# Shaping a minibinder against a GCN5-related N-acetyltransferase

The target was a GCN5-related N-acetyltransferase from the Terrabacteria group, possibly one domain of a larger protein. Its site combined a helix bearing leucines and histidines with a neighbouring exposed β-strand.

Target sequence: MRGRGLGTDSVRTLARHLITDHGHHRVVIDPAAGSAAAIRCYGKVGFRPVGVMRSYERGADGTWHDGLLMDLPAEELTP

Starting 78-residue minibinder: PIKKLDPVKLKKTESGEIVLIYPIEDENGKIWYFVALEHEDGDVSLLLPKPAKDLEDIKERLKKSNASEEIIKVFLEN

The two are predicted to dock like this:
Amino acid sequence: MRGRGLGTDSVRTLARHLITDHGHHRVVIDPAAGSAAAIRCYGKVGFRPVGVMRSYERGADGTWHDGLLMDLPAEELTP
Amino acid sequence: PIKKLDPVKLKKTESGEIVLIYPIEDENGKIWYFVALEHEDGDVSLLLPKPAKDLEDIKERLKKSNASEEIIKVFLEN
């Protein structure tokens, strides 16, 4: 039943690389607020919601969509 | 295991931010591209919510963001 985690592993690898190898103290990402799959993916990595950015991004159909700001501080990165 | 590859650093934006392209190789050998924006104070933002499939996909998304004709130029020149 779990075949949909391909993005989680690559996001975790990149976030770990940015924090551990490059010394960044905080990683930020802004998926579409309606993208439950992306939000769940980032939550599995350890990103937490910061807030909804209203009318943040224009979709392919020309309409404006909310974004969800999420962050992962370095001290919350799991090994 | 997913293999980390060296990022491509681009020139700074007018705001002093550096755009980075992070290729990552998955277990099947397929290359995916994350794009990040490094801020002067050490925060880093991932600019693409999903990894890009190829360089054309990256360029289209960057054009929509209004961000970086210079990002696209440097990437094409490498």

All structures and binding effects described here came from computer prediction, with none measured in a laboratory.

Initially, the binder's fourth strand paired with the target's strand through backbone hydrogen bonds from Val44 and Leu46, while binder Tyr22 and Phe34 lay against the target helix. Each round made replacements in the best binder so far, called the template.

## Round 1: leucine 46 to arginine, proline 49 to isoleucine

These replacements were predicted to impair binding, and no reliable pose emerged. Binder Leu46 had nestled among target Leu14, Val27 and Ile29, while Pro49 touched target Pro31. Burying a charge or loosening the loop could each have been costly.

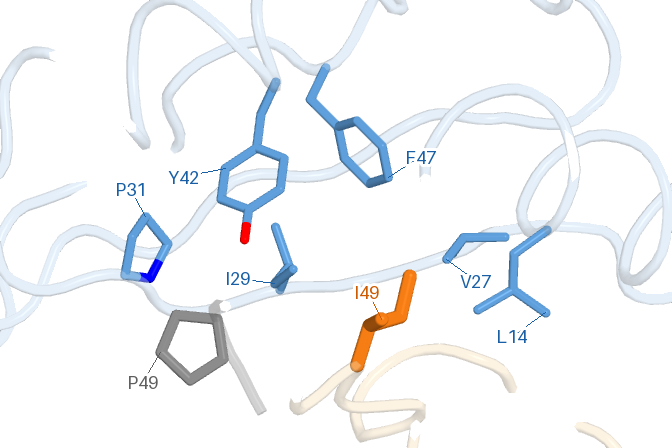
Proline 49 to isoleucine, overlaid on the earlier pose near target Ile29, Pro31 and Tyr42, with the old side chain gray, the new orange and target residues blue. The close-ups each come from a single predicted structure, whose polar contacts are dashed; the text goes by what most predictions agree on, which may be fewer bonds.

## Round 2: lysine 4 to leucine, leucine 46 to aspartate

Predicted binding was about unchanged, but the binder docked differently. Its Asp46 hydrogen-bonded to target His17 and His22, while Leu4 left the helix and took over the backbone pairing with target Val28. The carboxylate had thus found polar partners outside the hydrophobic patch. The template was retained.

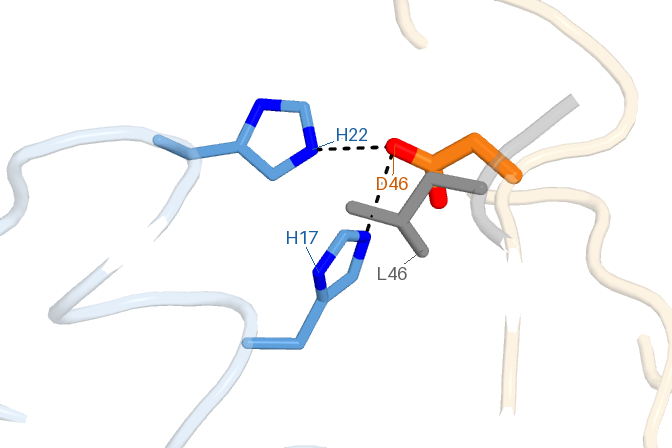
Leucine 46 to aspartate beside target His17 and His22, with the old binder overlaid on the new pose.

## Round 3: phenylalanine 34 to leucine, leucine 47 to phenylalanine

The variant scored below the template and could not be docked with confidence. Binder Phe34 had covered target Ser10, Val11 and Leu14, whereas Leu47 only grazed target Asp30. Losing the broad ring was a plausible cause.

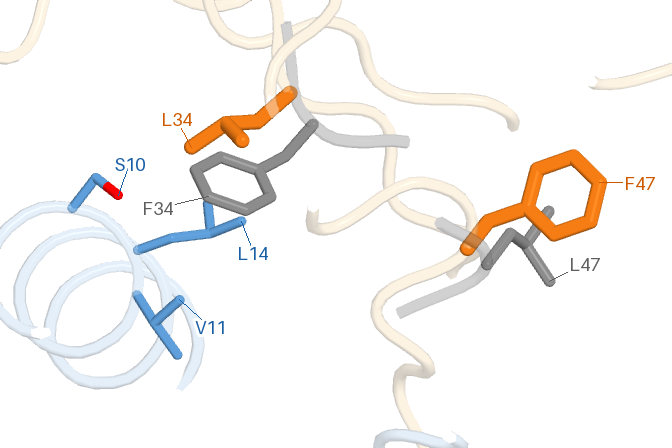
Phenylalanine 34 to leucine and leucine 47 to phenylalanine, with target Ser10, Val11 and Leu14.

## Round 4: proline 7 to leucine, glycine 42 to tyrosine

This pair was predicted to diminish binding, leaving the pose uncertain. Binder Pro7 had made no steady contact, but the Gly42 backbone had hydrogen-bonded to target His24. A bulky ring may have crowded that close approach.

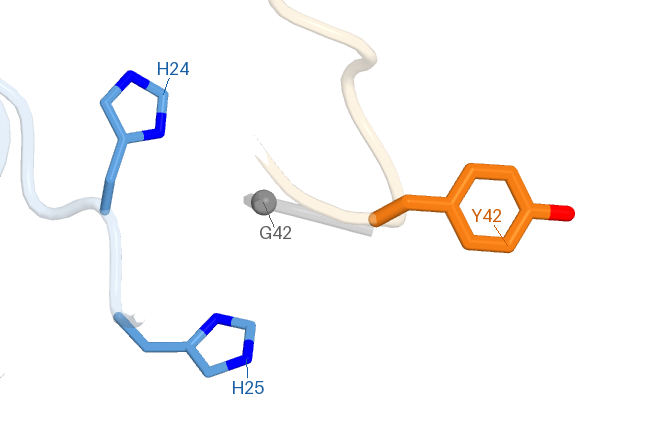
Glycine 42 to tyrosine, overlaid on the earlier pose beside target His24 and His25.

## Round 5: aspartate 43 to glycine, leucine 46 to tyrosine

A weaker binder was expected, with no dependable pose. Binder Asp43 had formed a hydrogen bond with target His25 and a salt bridge with Arg26. Glycine may have slackened the pairing strand, or tyrosine may have overfilled the space Leu46 occupied.

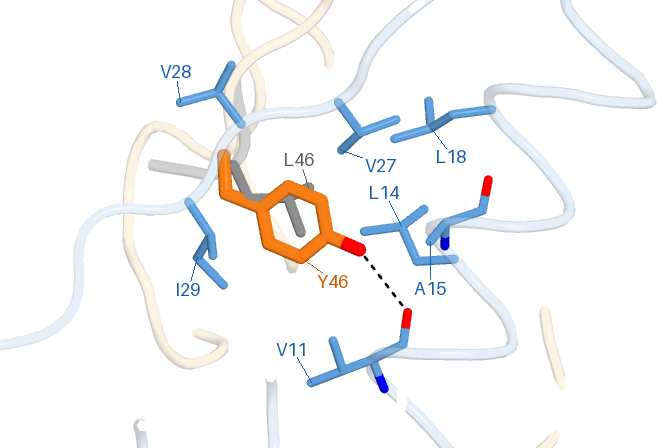
Leucine 46 to tyrosine among target Leu14, Val27 and Ile29.

## Round 6: leucine 46 to lysine, proline 49 to tyrosine

Binding was predicted to be impaired, and the binder found no convincing placement. As in round 1, a positive charge replaced the leucine facing target Leu14, Val27 and Ile29 while the loop lost its proline, so the two effects remained entangled.

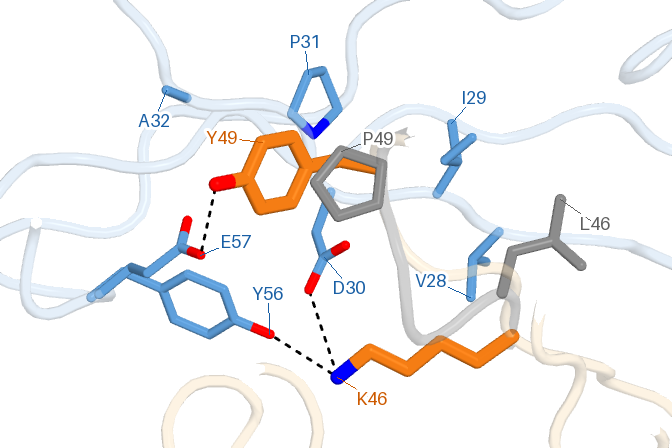
Leucine 46 to lysine and proline 49 to tyrosine, near target Val28, Ile29 and Pro31.

## Round 7: glutamate 38 to leucine, leucine 46 to isoleucine

The variant scored level with the template and was not adopted. Binder Ile46 preserved the leucine's hydrophobic contacts and backbone pairing. Leu38 rested on target His24 as glutamate had, suggesting that this contact needed no charge.

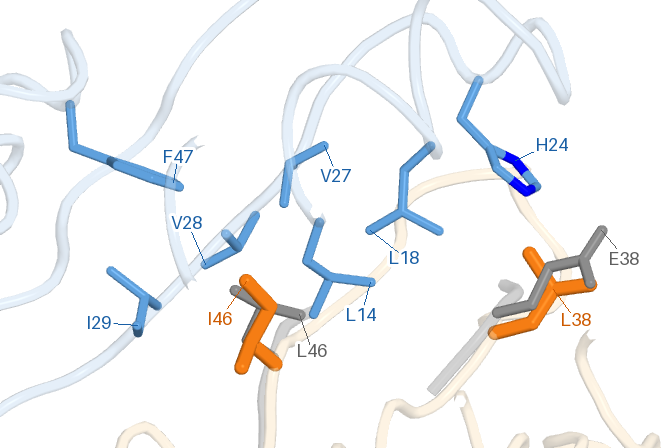
Leucine 46 to isoleucine and glutamate 38 to leucine, with target Leu14, His24, Val27 and Ile29.

## Round 8: phenylalanine 34 to leucine, leucine 47 to histidine

These replacements were expected to give a weaker binder, and its position was unresolved. Echoing round 3, the result pointed toward the shared loss of the binder's ring over target Val11 and Leu14, although Leu47 changed both times.

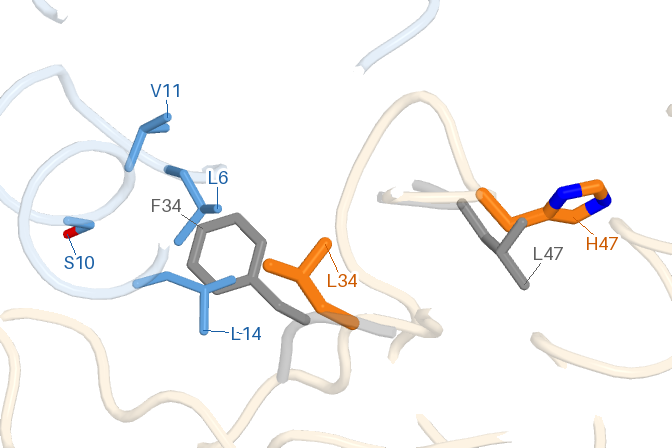
Phenylalanine 34 to leucine and leucine 47 to histidine, with target Leu6, Ser10, Val11 and Leu14.

## Round 9: lysine 4 to tyrosine, aspartate 43 to histidine

Predicted binding held steady, and the template stayed. Binder Tyr4 exchanged a salt bridge with target Asp21 for hydrogen bonds to the backbone of Ser10 and Leu14. His43 still leaned on target Arg26 but lost the aspartate's polar bonds. Either both salt bridges mattered little or the new contacts compensated.

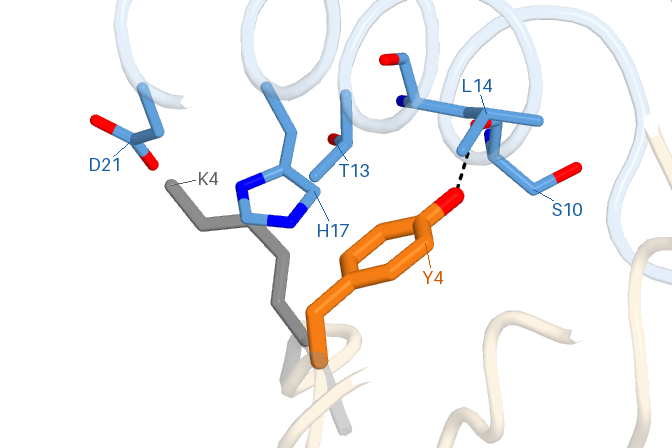
Lysine 4 to tyrosine, with target Ser10, Thr13, Leu14, His17 and Asp21.

## Round 10: aspartate 43 to serine, lysine 50 to proline

This pair was predicted to boost binding and became the template. Binder Ser43 kept only packing against target Arg26, and Pro50 made no steady contact. Neighbouring Pro49 shifted from target Pro31 to pack against Ile29 and Tyr42, losing its hydrogen bond to the latter. A stiffer, repositioned loop may have helped, though neither replacement was tested alone.

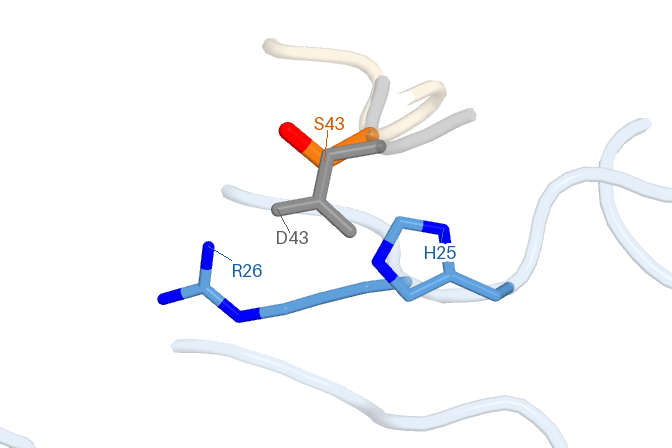
Aspartate 43 to serine beside target His25 and Arg26.

## Round 11: lysine 4 to proline, leucine 55 to methionine

The variant was expected to be a much stronger binder, and both replacements were carried forward. Binder Lys4 had touched target His17 and paired with Asp21; Pro4 gave up that salt bridge and packed against both Thr13 and His17. Position 55 made no steady contact before or after. A rigid ring seated on the helix was the likelier explanation, though methionine could have acted within the fold.

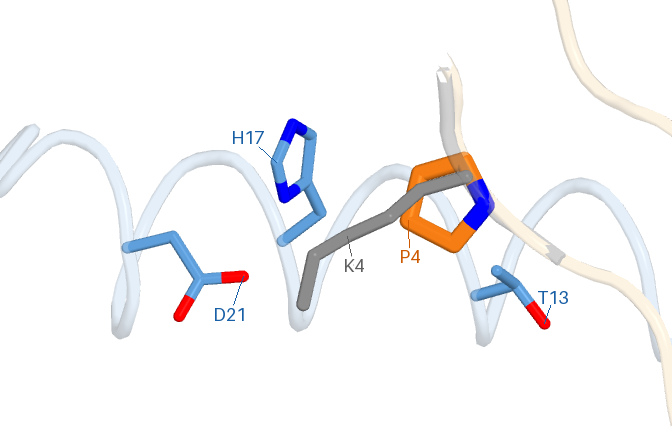
Lysine 4 to proline, with target Thr13, His17 and Asp21.

## Round 12: tryptophan 32 to tyrosine, leucine 46 to tyrosine

The variant scored far below the template and lacked a credible pose. Binder Trp32 had covered target Leu6, which a smaller ring might have reached less well. Tyr46 also recurred from round 5, strengthening the suspicion that it fitted poorly between the target's helix and strand.

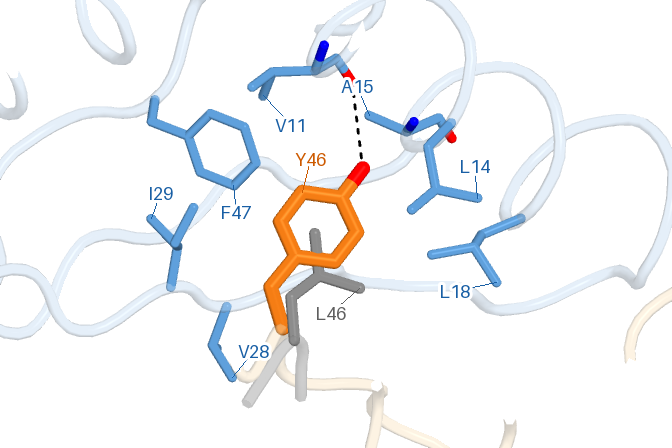
Leucine 46 to tyrosine among target Val11, Leu14, Leu18 and Ile29.

## Round 13: lysine 11 to glycine, aspartate 41 to asparagine

These replacements were predicted to improve binding and entered the template. Binder position 11 had no steady target contact in either form. Asn41 only brushed target His25, where aspartate had packed and made a backbone hydrogen bond, and binder Ser43 left target Arg26. The contacts did not explain the gain.

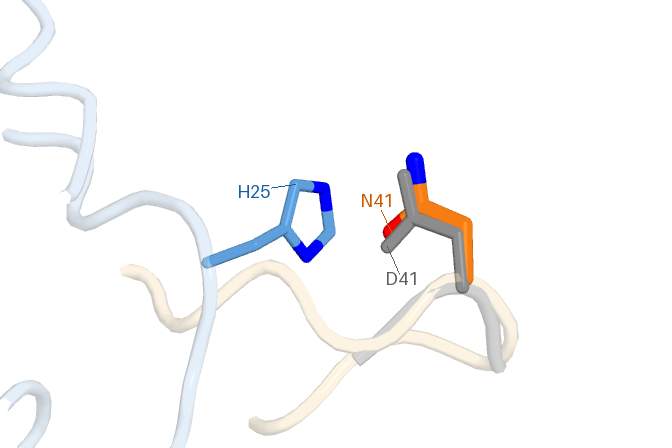
Aspartate 41 to asparagine beside target His25.

## Round 14: phenylalanine 34 to tryptophan, serine 45 to aspartate

Binding was predicted to diminish. Binder Trp34 reached target Ile29 but lost Ser10, and binder Ile2 and Trp32 both slipped off target Leu6. Position 45 merely skimmed target Val28 either way. The larger ring may have disturbed the surrounding packing.

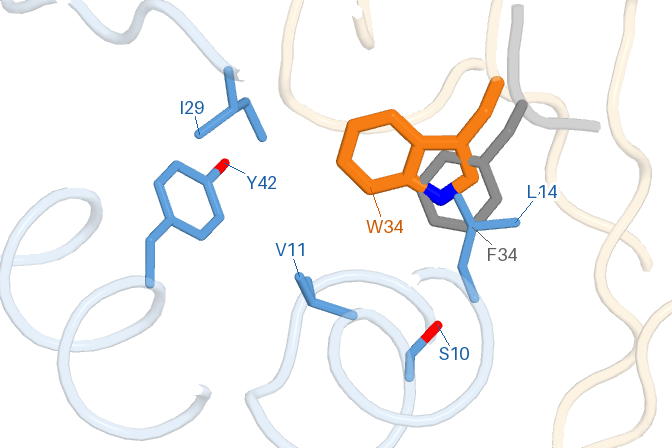
Phenylalanine 34 to tryptophan, with target Ser10, Val11, Leu14 and Ile29.

## Round 15: phenylalanine 34 to tryptophan, asparagine 66 to proline

This variant scored below the template. Binder Pro66 gained contact with target Glu57, but Trp34 again lost target Ser10, and binder Ile2 again left target Leu6. The repeated pattern implicated the tryptophan.

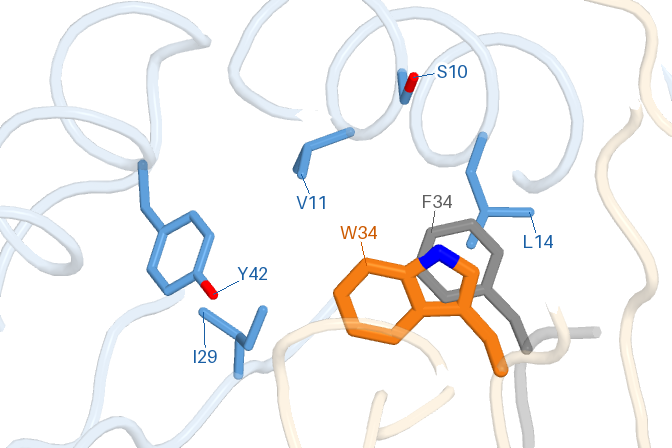
Phenylalanine 34 to tryptophan near target Ser10, Val11 and Leu14.

## Round 16: asparagine 66 to proline, alanine 67 to valine

Little change in binding was predicted, so the template stood. Binder Asn66 had scarcely reached target Arg58; Pro66 packed against Tyr56 and Glu57, while Val67 made no steady contact. The proline's apparent neutrality further implicated Trp34 in round 15.

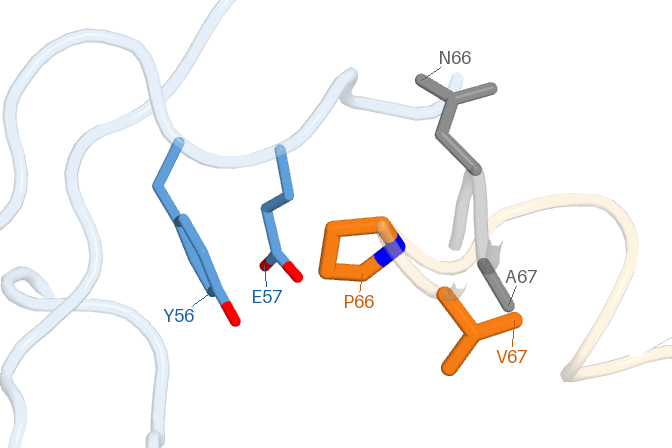
Asparagine 66 to proline and alanine 67 to valine near target Tyr56 and Glu57, with the old binder overlaid on the new pose.

## Round 17: glutamate 38 to threonine, leucine 46 to methionine

The variant scored on a par with the template and was set aside. Binder Thr38 still touched target His24. Flexible, nonpolar Met46 kept the leucine's contacts and added target Val11, without evident benefit.

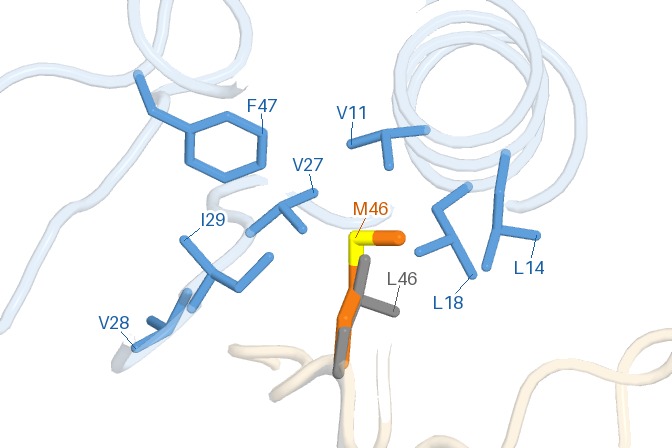
Leucine 46 to methionine among target Val11, Leu14, Val27 and Ile29.

## The resulting design

The best design came from round 13 and carried Pro4, Gly11, Asn41, Ser43, Pro50 and Met55. It was predicted to bind far better than the starting minibinder, with a confidently modelled interface.

Final sequence: PIKPLDPVKLGKTESGEIVLIYPIEDENGKIWYFVALEHENGSVSLLLPPPAKDMEDIKERLKKSNASEEIIKVFLEN

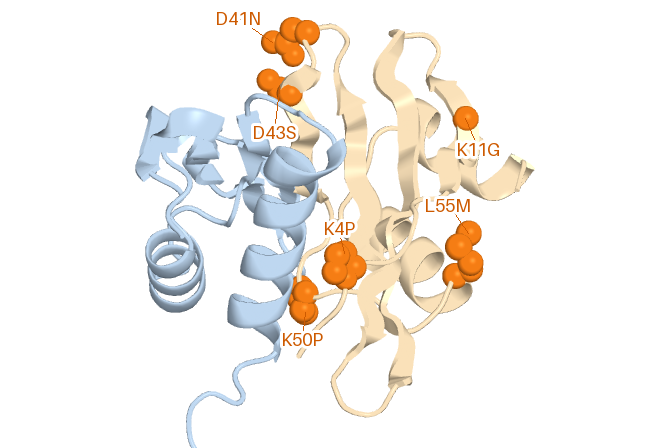
The final complex, with the target pale blue, the binder pale orange and side chains differing from the start as orange spheres.

## What this target wants from a binder

The predictions favored strand pairing flanked by hydrophobic packing. Binder Val44 and Leu46 bonded to the backbone of target Arg26 and Val28, with Gly42 bonding to His24. Position 46 suited leucine, isoleucine or methionine. Variants with arginine, lysine or tyrosine there lost a dependable pose, and the aspartate variant docked differently.

Along the target helix, the favored arrangement placed binder Phe34 over Val11 and Leu14, Tyr22 over Leu14, His17 and Leu18, and Ile2 and Trp32 against Leu6. At position 34, both leucine and tryptophan accompanied weaker predicted binding. Position 38 tolerated varied side chains.

Prolines at binder positions 4 and 50 accompanied predicted gains, while the starting salt bridges appeared dispensable. Although every replacement was tested with a partner, the predictions overall favored firm loops and closely fitted nonpolar side chains, without added charge or bulk in the hydrophobic patch.